# A minibinder interface on a Sphingomonas GTA-gp10 family protein

Target, a GTA-gp10 family protein from an unclassified Sphingomonas (possibly a single domain): MATANGEVSFEVDGTRHTLRYGINELCRLEDRLDIDVTAIAQKMAAGLNMRTLRTIFACGLGGDVGDEAAGTIINGVGLQIAGELVGEAMQAAFPSAEGKAQKPVKKPAGTGSTS

Starting design, a 94-residue minibinder: SKKLIKKIKKLAKKIAKSFVDKIKDISPSLTLVLAFVFGYFAFYLENGKDSSSFSKDFFKKEMDRAKKIAKEKGNEKLEKLIEELKKLVEEFLN

Co-folded model of the target and the binder:
């Protein structure tokens, strides 16, 4: 389930989780990796690894969720779904110019999201 | 198919680095999304648990988005690299 504020929800073993990548989550990610967002992009382009994916996932879950708790959740949804959830949440948070031009605001003014 | 996966992985990393290093005037957040998508894709193929669970729709959507950005920035070479990756992935997923 996606919302207008860029959240993506999913369920693991009956427990509901929410991913988001707003400013606070990105700041947390910068702090955890000790590099800024541009350097994070360079790091991922050079080679994403499980450790980095786990930390990205943890930061998106919010609060004080640690890397190991995030890893357990990733095991629950599977690696493929975990990566897709992160990608969808980042896109919802950072909808480039075409995102705002095409979908959320044009015709369905009375609803928040198409999903 | 190990040769195809290696080729796909190498190309995906090249595309990700191109967006990070060579495409100017896109937001840092958009750059992060693109780097994640291509980095994750290469990572997932390298750790290849089950290709049948790979989401064609997610990948196709992101490839089309990335190609559009490359076209808007006038980078024809990057457009062609993305199209080549798309074809290789379709071959891999059969």
């Amino acid at each position: 389930m996606a919302t207008a504020n860029g959240e993506v929800s999913f369920e693991v073993d009956g427990t509901r989780h929410t991913l988001r990548y707003g400013i606070n989550e990105l700041c947390r990610l910068e702090d955890r990796l000790d590099i800024d967002v541009t350097a994070i992009a360079q790091k991922m382009a050079a080679g994403l690894n499980m450790r980095t994916l786990r930390t990205i996932f943890a930061c998106g879950l919010g609060g004080d969720v640690g890397d190991e708790a995030a890893g357990t959740i990733i095991n629950g949804v599977g690696l493929q779904i975990a990566g897709e959830l992160v990608g969808e949440a980042m896109q919802a948070a950072f909808p480039s110019a075409e995102g705002k031009a095409q979908k959320p605001v044009k015709k369905p003014a009375g609803t928040g999201s198409t999903s | 198919s190990k040769k195809l996966i290696k080729k796909i992985k190498k190309l995906a990393k090249k595309i990700a680095k191109s967006f990070v290093d060579k495409i100017k005037d896109i937001s840092p957040s958009l750059t992060l999304v693109l780097a994640f998508v291509f980095g994750y894709f290469a990572f997932y193929l390298e750790n290849g648990k089950d290709s049948s669970s790979f989401s064609k729709d997610f990948f196709k959507k992101e490839m089309d988005r990335a190609k559009k950005i490359a076209k808007e920035k006038g980078n024809e070479k990057l457009e062609k690299l993305i199209e080549e990756l798309k074809k290789l992935v379709e071959e891999f997923l059969n």

The site is largely helical. Its hydrophobic centre includes target M44, L48, L53, L79, V86 and M90, alongside G83 and G87, whose lack of side chains lets a partner approach the backbone. Target Q80, E84, E88 and Q91 form a polar border.

In the starting design, binder helix 2 lies across the centre, presenting L32, V33, F36, Y40 and F43. Helix 1 meets the target around A41 and A45, while helix 3 and the preceding loop follow the polar border. Every structure and binding change described here is a computational prediction, not an experimental observation. Each trial is made on the best design so far and compared with it.

## Helix 2 and the flanking helix 3

Trial 1 introduces A35→L/R65→G, and the design ranks far worse. Originally, A35 in helix 2 sits against target A41 and M44, while R65 in helix 3 touches target Q91 and forms a salt bridge with target E98. The variant cannot be placed reliably on the target. Leucine may crowd a tight space, and glycine both removes the charge and tends to destabilize helices, so either edit could be responsible.

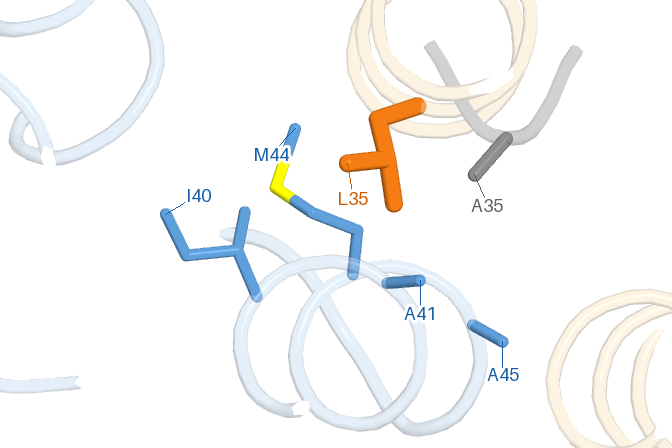
A35→L beside target A41 and M44, with the old side chain gray, the new one orange and target residues blue. These views use one predicted model apiece and draw its polar contacts as dashes; only those that persist from model to model count as bonds in the text.

In trial 2, K61→I makes the modelled interaction weaker. Neither side chain at this helix 3 position holds a consistent contact with the target, so the contacts do not explain the loss. K61 stays.

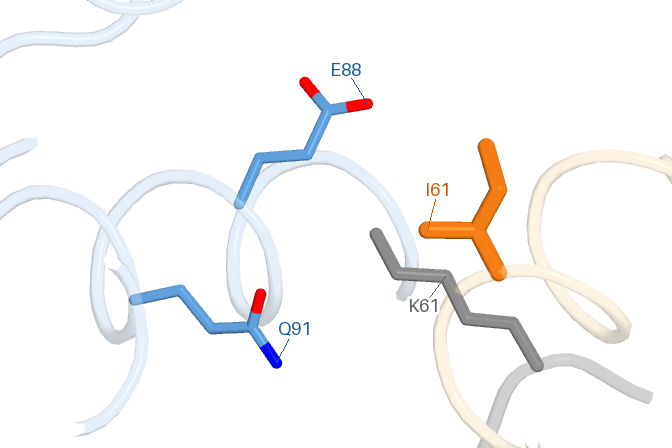
K61→I with target E88 and Q91.

With G39→S, trial 3 outperforms the starting design in silico. G39 in helix 2 only grazes target M44 and L48, whereas serine rests against that methionine, and binder A35 gives up its own contact with it. A small side chain plausibly fills space that glycine leaves empty, and may also steady the helix. The edit is carried forward.

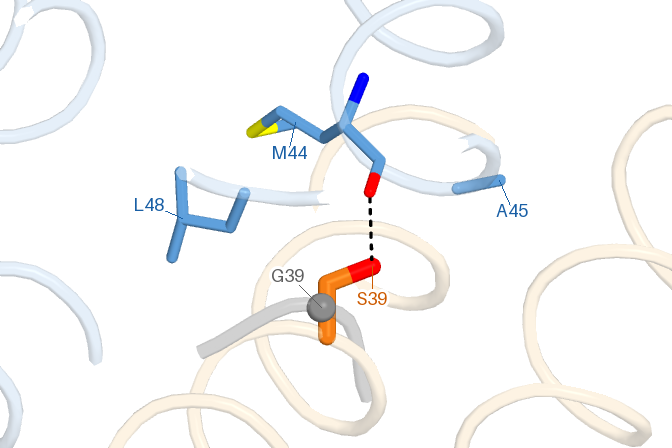
G39→S beside target M44, A45 and L48.

Trial 4, L30→E, ranks about level with the best design so far. L30 in helix 2 has no lasting target contact, and glutamate merely brushes target S96 and A97. A salt bridge appears between binder K68 and target E98 without evident benefit, and the edit is not kept.

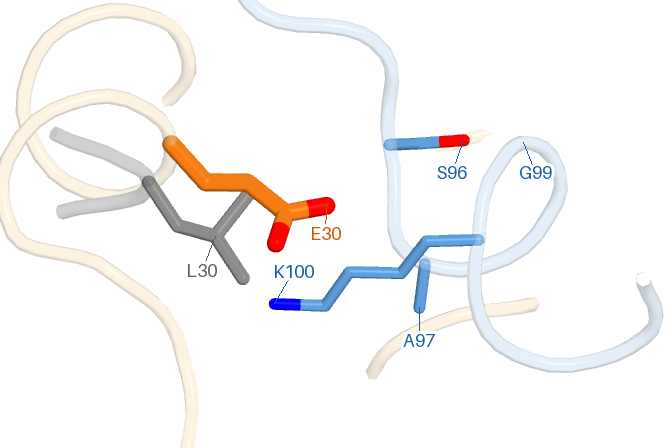
L30→E near target S96, A97, G99 and K100.

## The aromatic core and helix 1

Trial 5 combines V20→N/F36→H and is far less likely to bind, by the model. V20 in helix 1 contacts target A41 and Q42, and F36 in helix 2 nestles among target M44, L53, G83, V86, G87 and M90. After the edits, no dependable binding arrangement emerges. Polar histidine probably suits this hydrophobic hollow poorly, although the asparagine may also contribute.

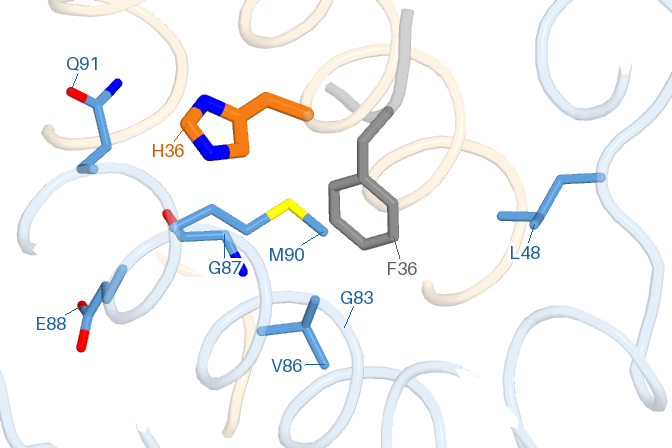
F36→H near target G83, V86, G87 and M90, with the variant superposed on the earlier design's pose.

The modelled interaction gets much weaker with P28→V/Y40→L in trial 6. P28, early in helix 2, lightly touches target V37 and T38. Y40 lies over target G83 and hydrogen-bonds to the backbone of target Q80. The variant's position on the target is uncertain. Leucine may cover the glycine surface less well than a flat ring, but replacing proline could also alter the start of the helix.

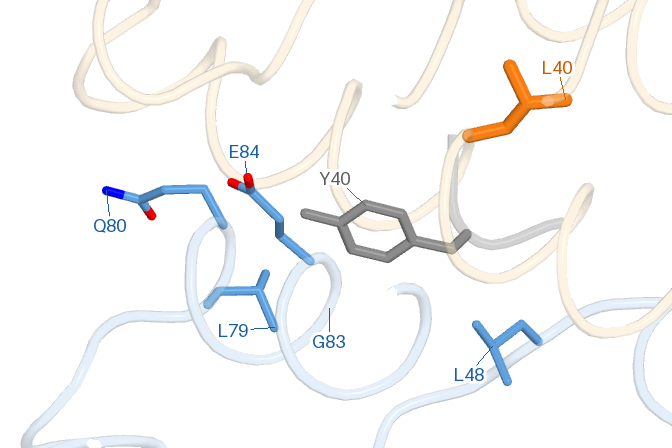
Y40→L near target L79, Q80 and G83, with the variant superposed on the earlier design's pose.

Trial 7, Y40→F/E62→Y, ranks better. Without the hydroxyl, F40 loses the hydrogen bond to target Q80, but it stays over target G83 and also meets target L48, L53 and L79, a good chemical match for a nonpolar ring. In helix 3, the hydrogen bond from E62 to target Q91 gives way to bonds from Y62 to target E88 and the backbone of target G87.

Binder K61 gains a salt bridge with target E88, perhaps helped by the removal of a neighbouring negative charge, and binder R65 gains a hydrogen bond to target Q91. Binder L32 and V33 lose touch with target I40 and F94, respectively. The two edits cannot be credited separately, and both are carried forward.

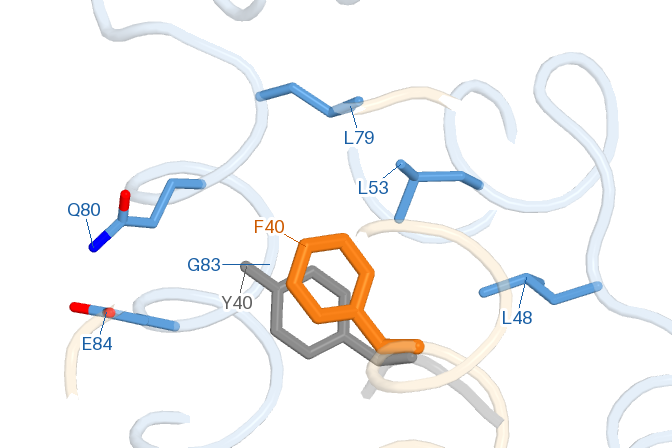
Y40→F among target L48, L53, L79 and G83.

In trial 8, A16→Q underperforms by a wide margin in silico. A16 in helix 1 sits directly against target A45, and with glutamine the model finds no convincing placement. This close approach between alanines probably leaves too little room for a longer, polar side chain.

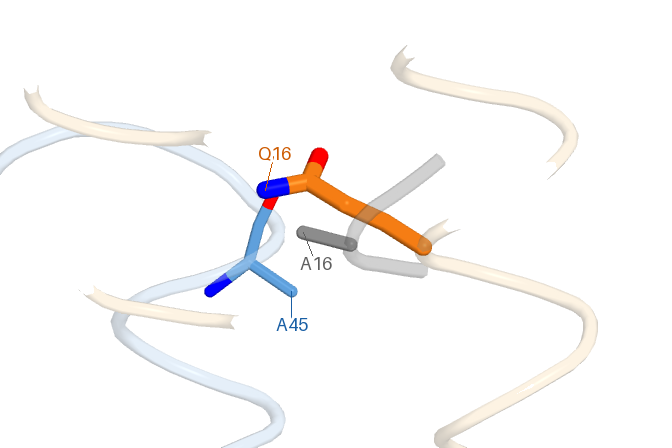
A16→Q opposite target A45.

## The N-terminal part of helix 2

Trial 9 makes V33→N, leaving the modelled interaction essentially unchanged. Asparagine contacts target M90 as valine does, and binder L32 regains target I40. The position appears to tolerate a polar residue of similar size, but V33 is retained.

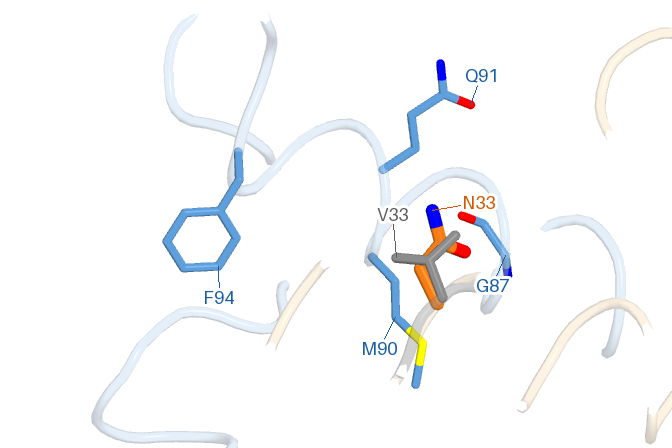
V33→N beside target M90, Q91 and F94.

Carrying L30→E/L34→N, the trial 10 design is more likely to bind, by the model. Neither helix 2 position contacts the target consistently, before or after. Elsewhere, binder V33, S55 and Y62 settle against target Q91, Q80 and E88, respectively, while binder R65 loses its hydrogen bond to target Q91.

The benefit seems indirect, perhaps from making residues outside the interface polar. L30→E alone is neutral in trial 4, which points toward L34→N or the combination, though that comparison involves an earlier design. Both edits are carried forward.

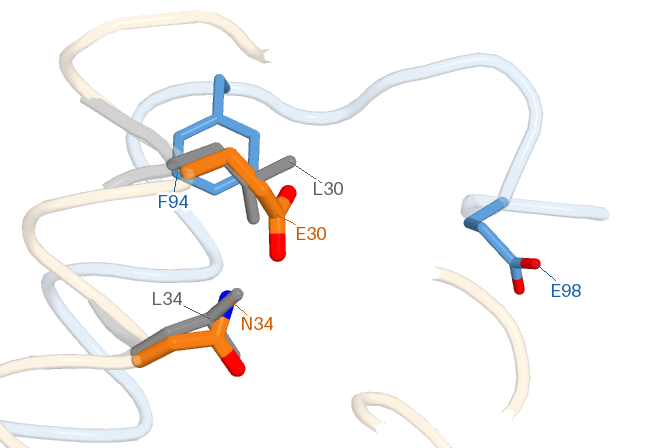
L30→E/L34→N with target F94 and E98.

Trial 11, V33→A/K86→M, ranks far worse. In the best design so far, V33 touches target M90, Q91 and F94, and alanine no longer reaches the glutamine. Binder position 86, in helix 4, makes no stable target contact with either side chain. Binder S55 loses target Q80, and binder Y62 loses its hydrogen bond to target E88. New bonds from binder S39 to the backbone of target M44 and A45 apparently do not compensate. Neither edit's effect is isolated.

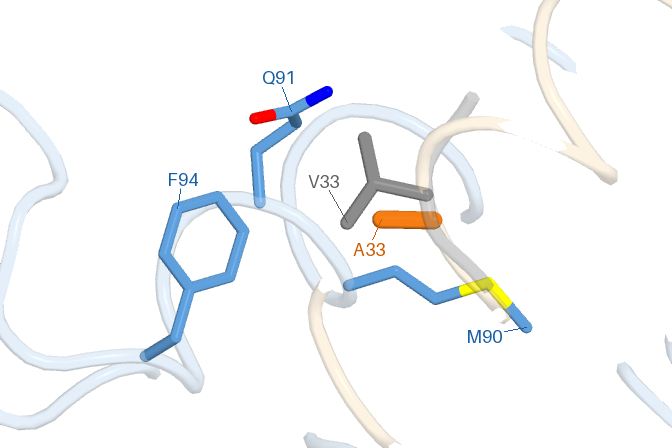
V33→A facing target M90, Q91 and F94.

With A16→K/F36→M in trial 12, the modelled interaction gets much weaker. The edits replace the alanine facing target A45 and the ring seated between target M44 and M90, and no trustworthy complex results. Lysine may be too long, as glutamine seems to be in trial 8. Flexible methionine may also fill the hollow less well than phenylalanine, but this trial cannot establish that.

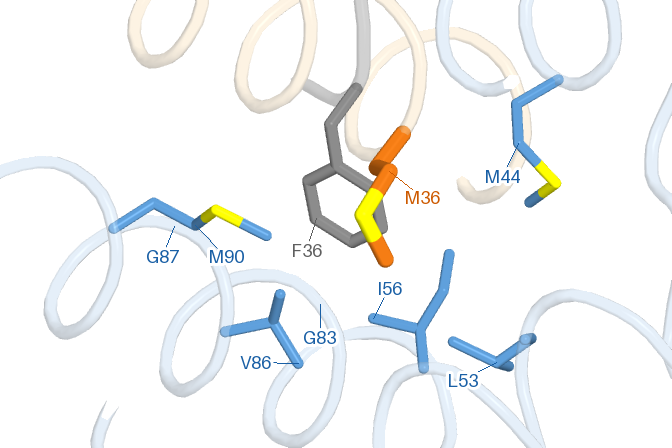
F36→M among target M44, L53, V86 and M90.

Trial 13 pairs V33→A/V37→I and underperforms in silico. A33 keeps target M90 and Q91 but loses F94. One helical turn along, binder V37 only skims target G87, whereas isoleucine leans on target Q91. Binder S39 again gains backbone hydrogen bonds, while binder S55 and F58 lose target Q80 and E88, respectively. Extra bulk at position 37 may be no substitute for bulk at position 33.

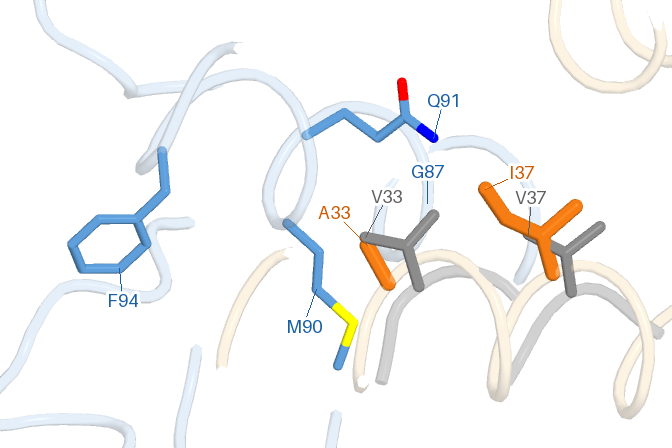
V33→A/V37→I with target G87, M90, Q91 and F94.

In trial 14, V33→A/F54→S leaves the design far less likely to bind, by the model. A33 keeps the same target partners as valine, and binder loop position 54 remains at the fringe of target Q80, so the edited residues' contacts explain little. Nearby, binder S53 and S55 lose their hydrogen bonds to target Q80 and E84, although binder Y44 gains one to target Q80. F54 may help shape the loop, but V33→A accompanies a decline in every trial containing it and could share the responsibility.

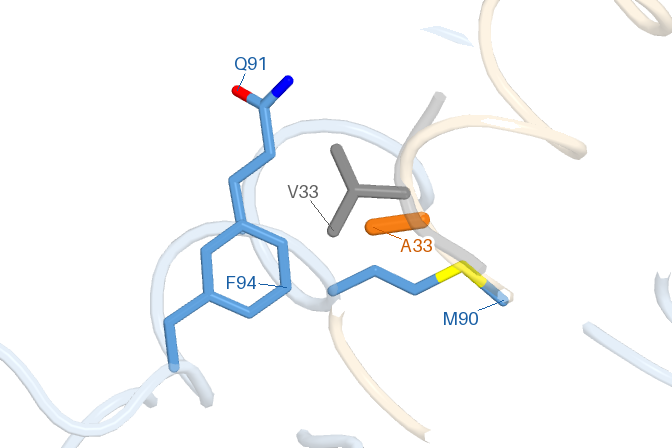
V33→A next to target M90, Q91 and F94.

## The loop leading into helix 3

Trial 15, S52→T, performs about the same in silico. Neither serine nor threonine at this loop position engages the target consistently, which fits a neutral result. The edit is not kept.

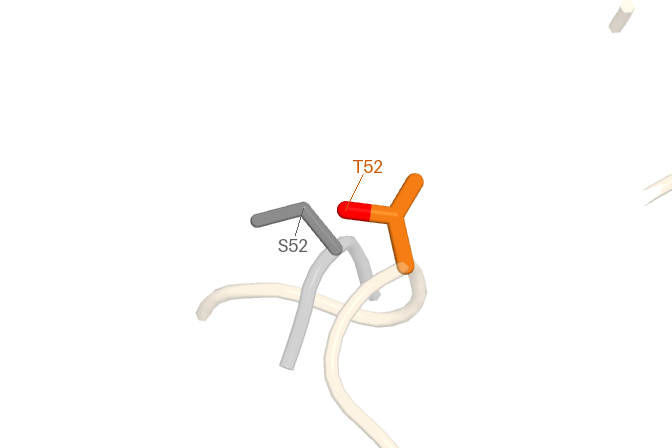
S52→T, with no target residue close enough to draw.

The design ranks worse with S55→A in trial 16. S55 lies against target Q80 and hydrogen-bonds to target E84, and alanine maintains neither contact. Hydrogen bonds from the binder's S53 backbone to target Q80 and from binder Y62 to target E88 also disappear, although binder K13 and F54 gain contacts with target A46 and Q80. The hydroxyl probably helps anchor the loop to the polar border.

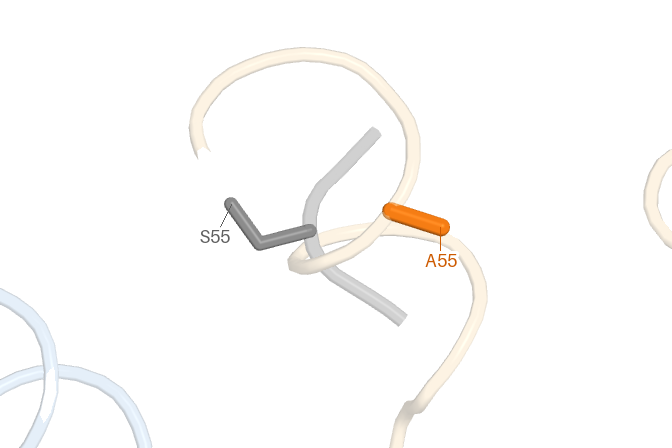
S55→A, with the old binder superposed on the new pose and no target residue close enough to draw.

In trial 17, K56→Y is about as likely to bind, by the model, as the best design so far. This position at the start of helix 3 has no persistent target contact with either residue. Binder Y44 gains a hydrogen bond to target Q80 with no clear advantage, and K56 stays.

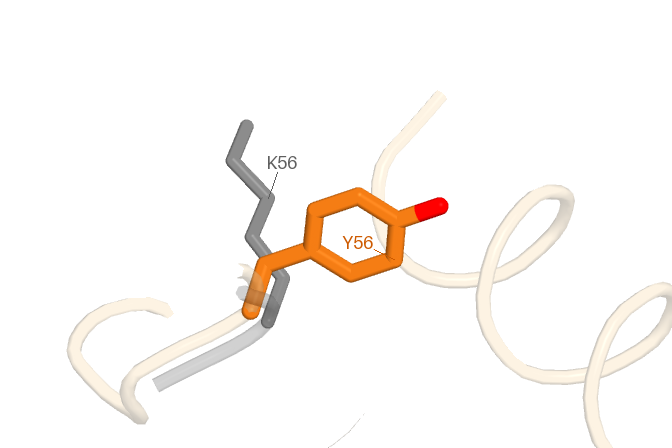
K56→Y, with no target residue near enough to be shown.

## The whole interface

The best design overall comes from trial 10: SKKLIKKIKKLAKKIAKSFVDKIKDISPSETLVNAFVFSFFAFYLENGKDSSSFSKDFFKKYMDRAKKIAKEKGNEKLEKLIEELKKLVEEFLN

It carries L30→E/L34→N/G39→S/Y40→F/E62→Y, ranks far better than the starting design and has a confidently predicted interface.

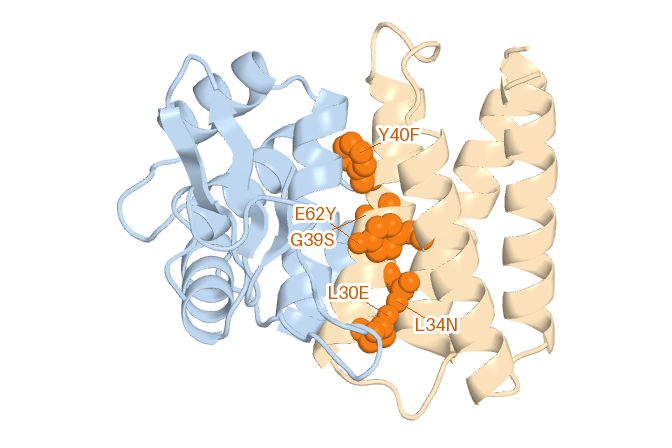
The final complex, with the target pale blue, the binder pale orange and side chains that differ from the start as orange spheres.

The predictions favor a helix with a hydrophobic, aromatic face at the centre of the site. Binder F36 and F40 cover the surface around target G83, G87, L48 and L53, flanked by binder L32, V33, F43 and Y44. Small side chains suit the close approaches, with binder A16 against target A45, binder A35 against target A41 and binder S39 against target M44. At binder position 33, size may matter more than hydrophobicity.

Along the polar border, the predictions favor matching hydrogen-bond partners and charges. The binder's S53 backbone and S55 hydroxyl engage target Q80 and E84, and binder K61 and Y62 engage target E88, with binder F58 alongside. Polar residues are acceptable at binder positions 30 and 34, outside the interface.

Single edits argue against a long side chain at binder position 16, loss of the hydroxyl at 55 and isoleucine in place of K61. Paired edits argue, less conclusively, against replacing F36, losing the ring at 40, enlarging A35, shrinking V33 or F54, and putting glycine at 65.